# Mutating a minibinder against ferrous iron transport protein A

The target is ferrous iron transport protein A from Turicimonas muris.

Target sequence: MPHANLTQVSLCDVPVNQVCTLVKWGALDEPTVQRLNQTGILLGVTIRVAEQTISGPVVVVLNDSRLAIGTEIAKELKVVLGERNAS

Starting binder: SNIDLLAIRKDPKSGFYVPVVDTDKGPVKLDSKMAKSLEEAFEYFLRFVEDFLEEEVKKGKLTKEEAKRRLRTFKRVLKRMVEEFEEEEEQ

Modelled complex:
């Protein structure tokens, strides 16, 4: 059954200039997650999408970093649109 | 044979730009030096991408036309990464 109430999307589907929060690693394996962590990509991080490309990297802004994330990685990263506030 | 991640981080203490490359075969650090400017960081990445694509063509893993298309995409991507720093620094 489809669930229409979720706001979770792939990083590849986030509109340009939209801010989002990383919530899941998808099907990425642990070694890949560890490499992403070393660049500052962590669950709960705020990401702004600066550029989407067709079949190519997604450009993102993350604190002190600007990153181009390849399609195979970006398609697995699940995000929620908007900045996530801790309660 | 993919480039999984290109990142530029601005080191807050030195103000230099730290390029990072990660491929599907693991991270490749650009060890030559930290970049003193965004232009220098862009040139490091562009040279790395050009060399990477040339090797893939030599190995027969890409055609020249495929490599040319990917290079155009990477150039746009690298320019966008640099522009995001420049726009922030102008604020």
């Amino acid at each position: 059954m489809p669930h229409a109430n979720l706001t979770q999307v792939s990083l590849c589907d986030v509109p340009v200039n939209q801010v989002c929060t990383l919530v899941k690693w998808g099907a990425l394996d642990e070694p890949t997650v560890q490499r992403l962590n070393q660049t500052g990509i962590l669950l709960g991080v705020t990401i702004r999408v600066a550029e989407q490309t067709i079949s190519g990297p997604v450009v993102v802004v993350l604190n002190d970093s600007r990153l181009a994330i390849g399609t195979e990685i970006a398609k697995e990263l699940k995000v929620v649109l908007g900045e996530r506030n801790a309660s | 044979s993919n480039i999984d991640l290109l990142a530029i981080r601005k080191d807050p203490k030195s103000g230099f730009y730290v390029p990072v490359v990660d491929t599907d075969k693991g991270p490749v650090k650009l060890d030559s030096k930290m970049a003193k400017s965004l232009e220098e960081a862009f040139e490091y990445f562009l040279r790395f991408v050009e060399d990477f694509l040339e090797e893939e063509v030599k190995k027969g893993k890409l055609t020249k036309e495929e490599a040319k298309r990917r290079l155009r995409t990477f150039k746009r991507v690298l320019k966008r990464m640099v522009e995001e720093f420049e726009e922030e620094e102008e604020q």

All structures and outcomes here are computed predictions, and real binding may differ.

## Ile8 to Gly and Lys10 to Tyr

In the binder's first strand, Ile8 and Lys10 form backbone hydrogen bonds with target Arg66 and Asp64. What if they become Gly and Tyr?

Prediction: The calculation strongly disfavors this mutant and cannot place it reliably, so the parent sequence stays. Flexible glycine may destabilize the strand, though either mutation could be responsible.

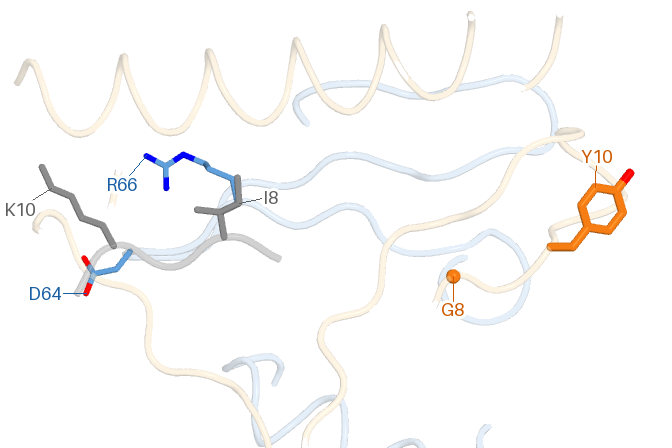
Ile8 to Gly and Lys10 to Tyr on the parent's pose, with old side chains gray, new ones orange, and target Asp64 and Arg66 blue. Dashes in these pictures mark polar contacts in a single prediction; the text counts only contacts that most of the models share.

## Phe74 to Trp

Phe74, in the binder's second helix, rests on target Pro57. How does Trp compare?

Prediction: The modelled interaction gets stronger, and this mutant becomes the parent sequence. Trp74 keeps Pro57 and reaches target Ala68. Its larger ring probably covers this nonpolar patch better, outweighing losses that include binder Lys10's backbone bond.

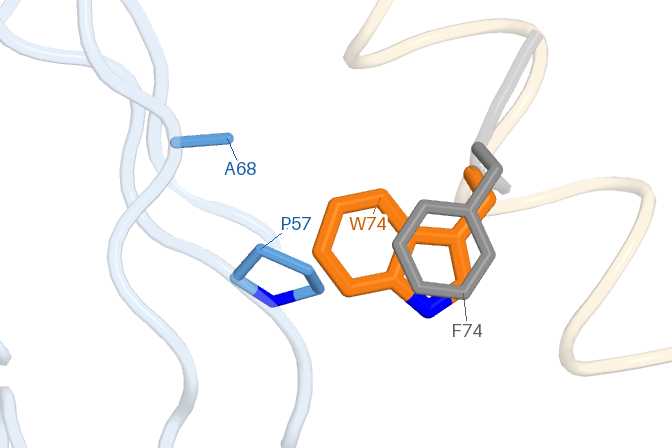
Phe74 to Trp, with target Pro57 and Ala68.

## Val77 to Ala

Val77, on the same helix, touches target Pro57 and Val59. What does Ala do here?

Prediction: The calculation favors the mutation, which is carried forward. Ala77 keeps only Pro57, while binder Trp74 gains target Gly70 and binder Thr23 hydrogen-bonds to target Arg35. A smaller side chain may let the helix settle more comfortably.

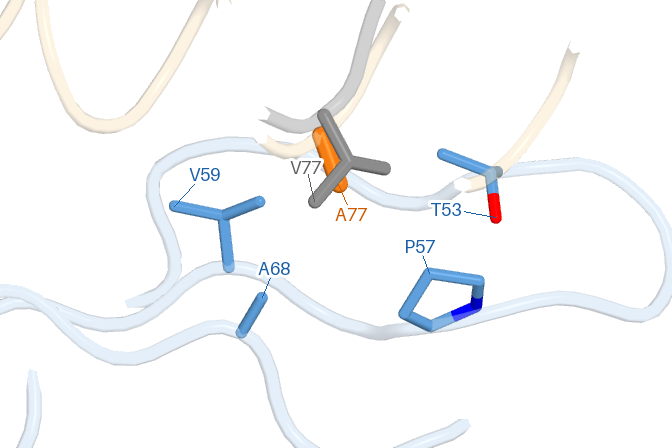
Val77 to Ala, with target Thr53, Pro57, Val59 and Ala68.

## Asn2 to Arg and Ile8 to Leu

Binder loop residue Asn2 grazes target Glu72, and Ile8 pairs with target Arg66. What happens with Arg and Leu?

Prediction: By the model, this mutant is more likely to bind, and both mutations join the parent sequence. Arg2 lies against Glu72, Leu8 keeps the backbone bond, and binder Arg9 meets target Ser65. Charge attraction to Glu72 may help, but neither mutation is tested alone.

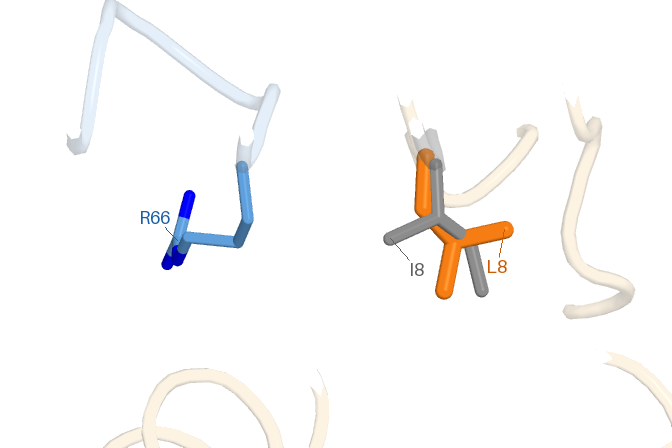
Ile8 to Leu, with target Arg66.

## Leu6 to Met

Binder Leu6, in the first strand, shares a backbone hydrogen bond with target Ala68. Does Met change anything?

Prediction: The modelled interaction is about the same, so Leu stays. Met6 keeps the bond, suggesting that either nonpolar side chain supports the pairing.

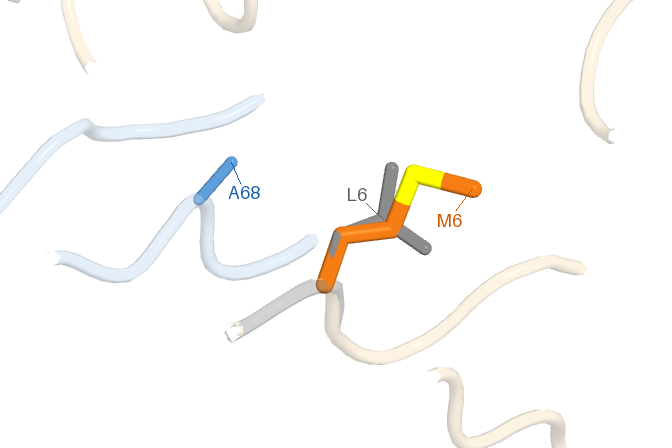
Leu6 to Met, with target Ala68.

## Leu6 to Glu and Arg76 to Lys

Binder Leu6 pairs with target Ala68, while helix residue Arg76 now touches target Thr53. What if they become Glu and Lys?

Prediction: The modelled interaction gets much weaker, and neither is kept. Glu6 loses the backbone bond, and Lys76 only skims target Glu51. A charge at position 6 may disturb strand pairing, though Lys76 could contribute.

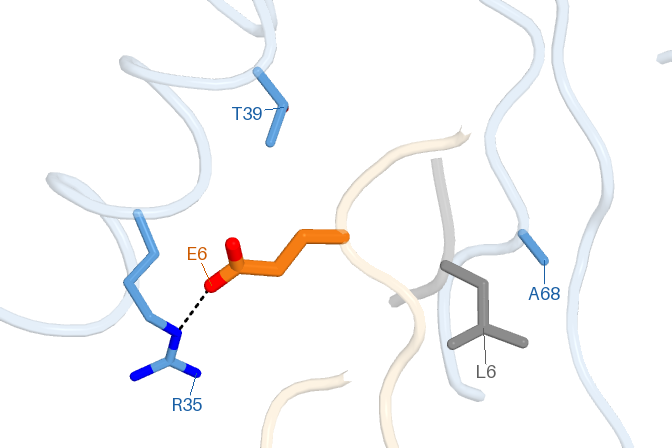
Leu6 to Glu, with target Arg35, Thr39 and Ala68.

## Ile3 to Arg and Leu6 to Val

Binder loop residue Ile3 brushes target Gly70, and Leu6 bonds to target Ala68. How do Arg and Val fare?

Prediction: The pair is strongly disfavored by the calculation and dropped. Arg3 touches target Ile73 and Val6 keeps its bond, but binder Asp4 and Thr23 lose their links to target Arg35, and binder Arg2 leaves target Glu72. These losses may outweigh the gains.

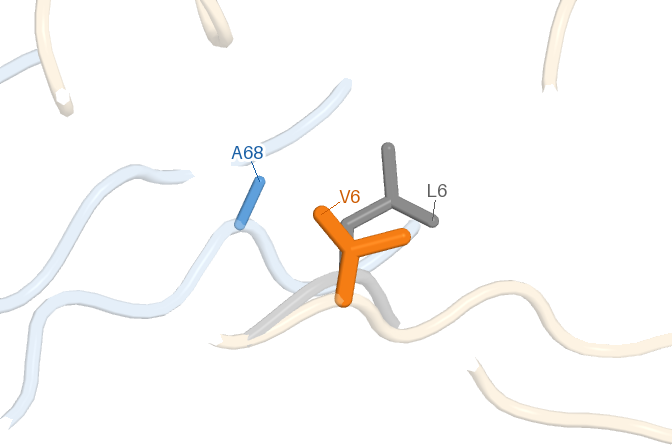
Leu6 to Val, with target Ala68.

## Asp22 to Ala

Asp22, in the binder's second strand, forms a salt bridge with target Arg35. What follows from Ala?

Prediction: The calculation shows no clear preference, and Asp remains. Ala22 loses the bridge, but binder Val28 meets Arg35 and binder Leu5 gains target Leu67 and Ile69, perhaps compensating.

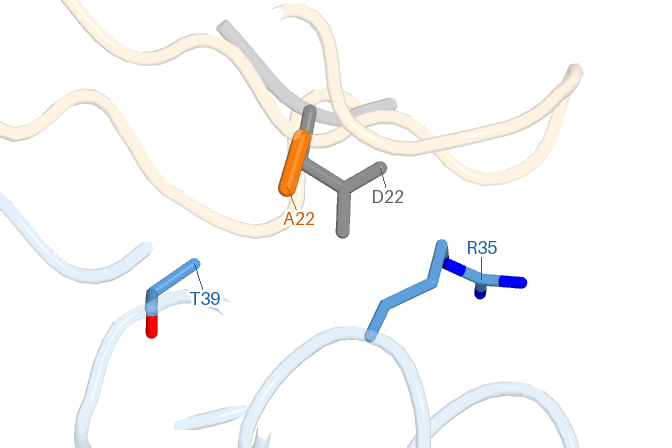
Asp22 to Ala, with target Arg35 and Thr39.

## Leu8 to Glu and Asp22 to Gly

Binder Leu8 pairs with target Arg66, and Asp22 bridges to target Arg35. What do Glu and Gly bring?

Prediction: Binding is far less likely, by the model, with no dependable placement, and the parent sequence stands. Since Ala is tolerated at 22, the lost bridge seems a less likely cause than charge at 8 or glycine's flexibility.

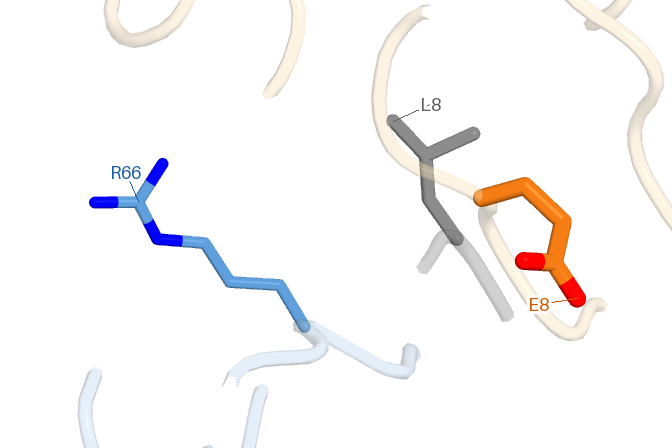
Leu8 to Glu, with target Arg66.

## Met81 to Leu

Met81, in the binder's second helix, covers target Arg66, Leu67 and Ala68. How does Leu compare?

Prediction: Modelled binding hardly changes, and Met is retained. Leu81 keeps the first two contacts, so touching Ala68 from here appears dispensable.

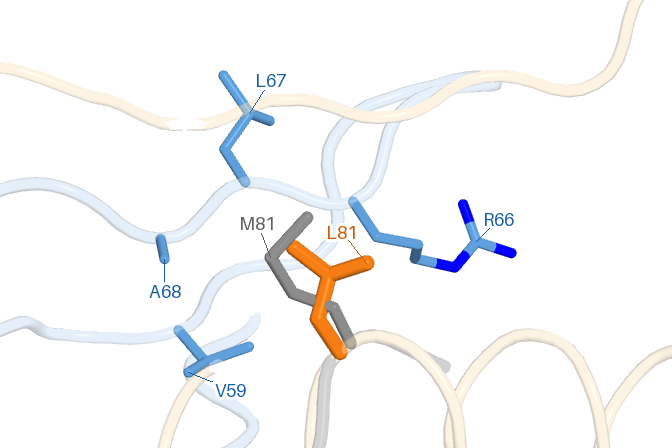
Met81 to Leu, with target Val59, Arg66, Leu67 and Ala68.

## Leu8 to Lys and Arg9 to Glu

On the binder's first strand, Leu8 bonds to target Arg66 and Arg9 touches target Ser65. What if they become Lys and Glu?

Prediction: The calculation heavily disfavors this mutant, which is set aside. No convincing complex emerges. Lys8 might repel Arg66 or remove nonpolar support for the strand, but Glu9 may also matter.

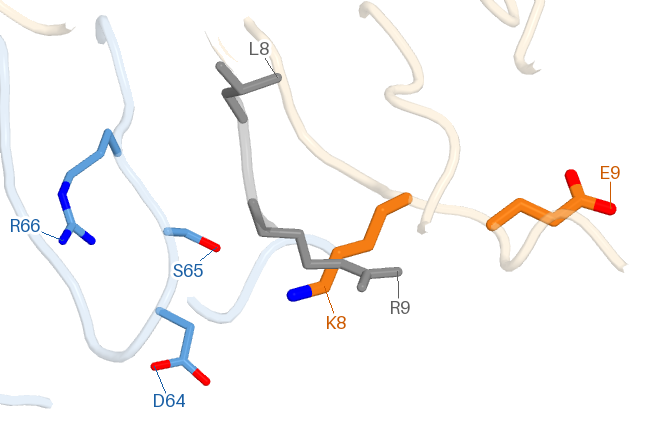
Leu8 to Lys and Arg9 to Glu on the parent's pose, with target Asp64, Ser65 and Arg66.

## Ala7 to Asp and Ala77 to Ser

Binder Ala7, in the strand, touches target Leu67, and Ala77, in the helix, touches target Pro57. What about Asp and Ser?

Prediction: This mutant is much less likely to bind, by the model, so both alanines stay. Its position on the target is uncertain. Burying polar groups against nonpolar residues is plausibly costly at either site.

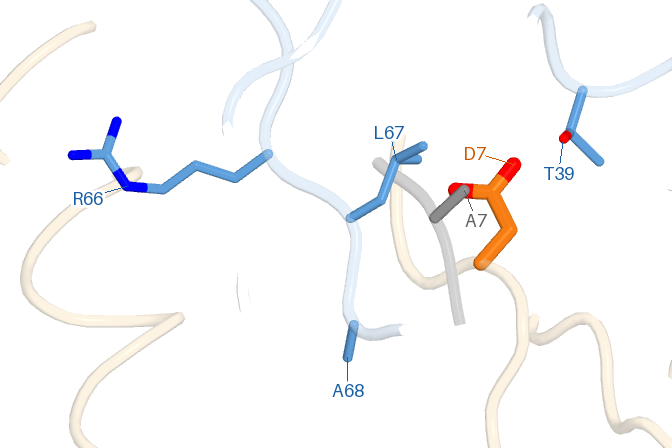
Ala7 to Asp, with target Thr39, Arg66, Leu67 and Ala68.

## Ala7 to Met

What if binder Ala7, against target Leu67, becomes Met instead?

Prediction: The modelled interaction holds about level, and the mutation is not adopted. Met7 adds target Thr39 and Ser65, suggesting spare room that brings little benefit when filled.

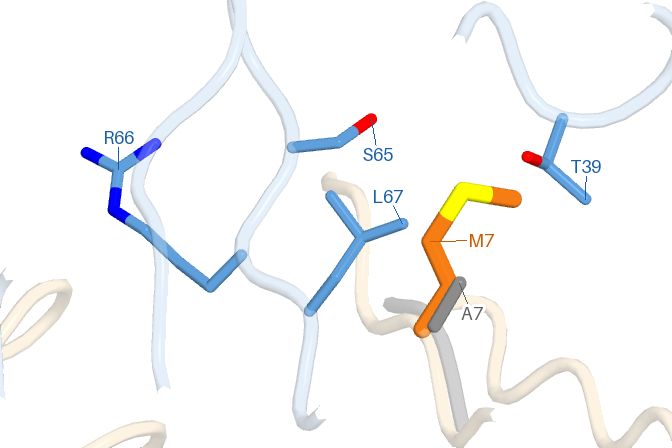
Ala7 to Met, with target Thr39, Ser65, Arg66 and Leu67.

## Leu5 to Tyr and Arg9 to Ser

Binder strand residues Leu5 and Arg9 touch target Thr39 and Ser65. What is the effect of Tyr and Ser?

Prediction: The calculation rates this mutant much like the parent sequence, which stays. Tyr5 hydrogen-bonds to the backbone of target Arg35 and contacts target Leu36, Thr39, Leu67 and Ile69. Ser9 makes little contact and binder Thr23 loses its bond, so gains and losses may cancel.

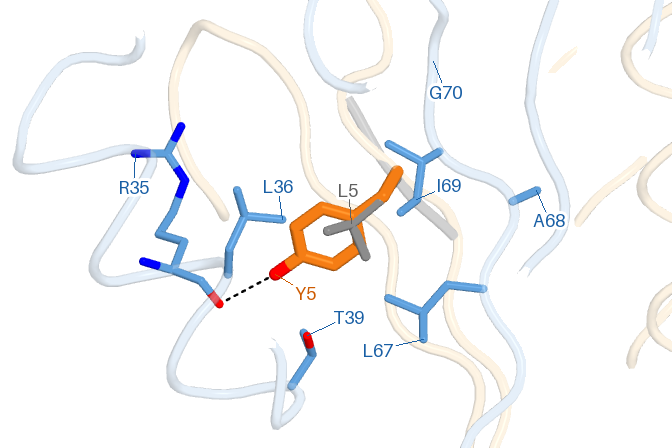
Leu5 to Tyr, with target Arg35, Leu36, Thr39, Leu67 and Ile69.

## Lys10 to Arg

Binder strand residue Lys10 now only grazes target Asp64. Does Arg behave differently?

Prediction: Binding is about equally likely, by the model, and Lys remains. Arg10 also scarcely reaches Asp64, as expected of a similar residue at the interface's edge.

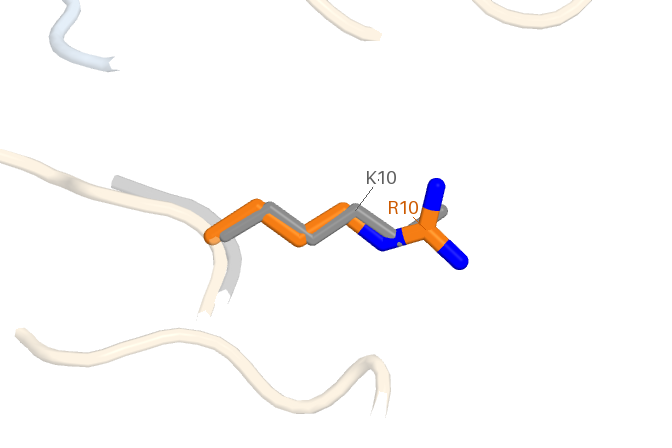
Lys10 to Arg, with no target residue close enough to draw.

## Asp4 to Ile and Ala77 to Tyr

Binder strand residue Asp4 meets the target through a salt bridge to Arg35, a backbone bond to Gly70 and contact with Ile73. Binder Ala77 touches target Pro57. How do Ile and Tyr fare?

Prediction: The modelled interaction gets far weaker, and both are dropped. Ile4 loses the salt bridge, while Tyr77 hydrogen-bonds to target Thr53 and contacts target Glu51, Gly56, Pro57 and Val59. Binder Trp74 loses Gly70. The missing charge, a helix displaced by tyrosine, or both could explain this.

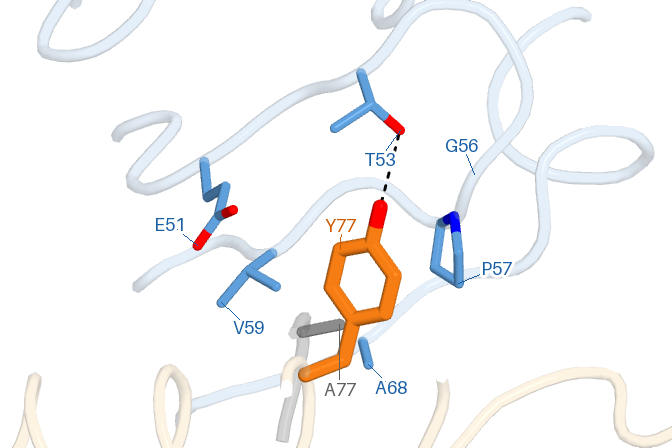
Ala77 to Tyr, with target Glu51, Thr53, Gly56, Pro57 and Val59.

## Glu88 to Arg

Glu88, late in the binder's second helix, forms a salt bridge with target Arg66. What does reversing its charge do?

Prediction: Modelled binding is essentially unchanged, so Glu stays. Arg88 bridges to target Asp64 instead, possibly offsetting repulsion from Arg66.

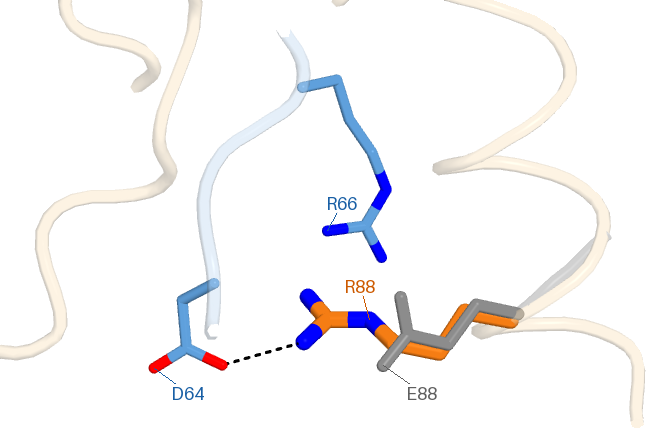
Glu88 to Arg, with target Asp64 and Arg66.

## Ile3 to Tyr and Trp74 to Val

Binder Ile3 skims target Gly70, while Trp74 covers target Pro57, Ala68 and Gly70. What if they become Tyr and Val?

Prediction: The calculation strongly disfavors the pair, leaving the parent sequence in place. Neither new residue holds a lasting target contact. Losing the large ring is a likely cause, though Tyr3 may share responsibility.

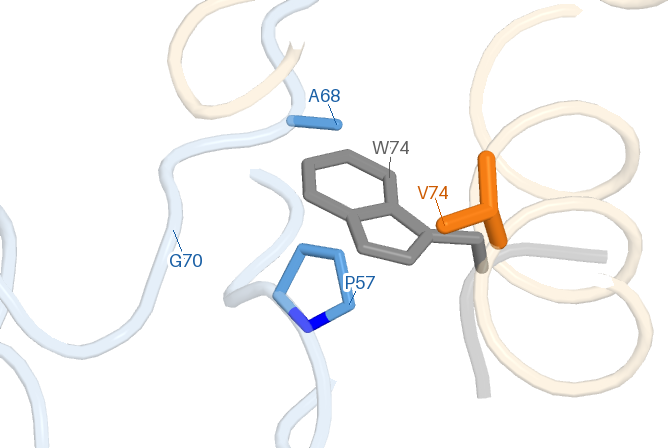
Trp74 to Val, with target Pro57, Ala68 and Gly70.

## What does this target want from a binder?

The best design carries Asn2 to Arg, Ile8 to Leu, Phe74 to Trp and Val77 to Ala. By the model, it is far more likely to bind than the starting binder, and its interface is confidently predicted.

Final sequence: SRIDLLALRKDPKSGFYVPVVDTDKGPVKLDSKMAKSLEEAFEYFLRFVEDFLEEEVKKGKLTKEEAKRRLRTWKRALKRMVEEFEEEEEQ

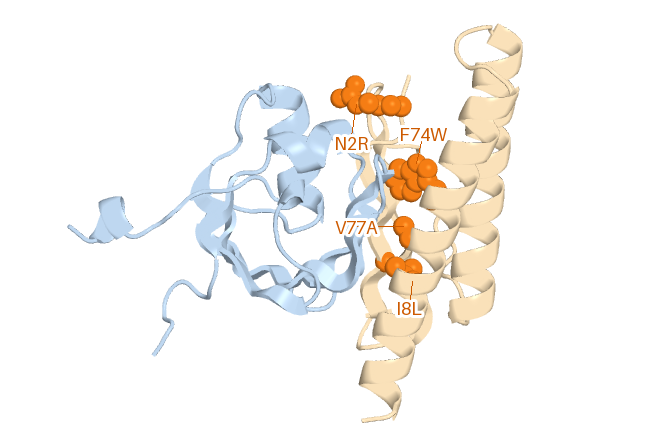
The final complex, with the target pale blue, the binder pale orange and mutated side chains as orange spheres.

The predictions favor a binder strand whose positions 4, 6 and 8 pair with the backbone of target Gly70, Ala68 and Arg66. Nonpolar side chains suit its middle: Leu or Met at 6, Ala or Met at 7, and Leu at 8. Nearby, binder Asp4 and Arg2 face opposite charges on target Arg35 and Glu72.

On the binder helix, the clearest preferences are large, aromatic Trp at 74 and small Ala at 77, both against target Pro57. Met or Leu serves at 81, and the salt bridges from binder positions 22 and 88 appear replaceable.

The predictions argue against charge at binder positions 6 to 8, glycine in the strands, losing Asp4, shrinking 74 or placing a bulky ring at 77, although each warning comes from paired mutations. Extra contacts alone do not ensure stronger modelled binding.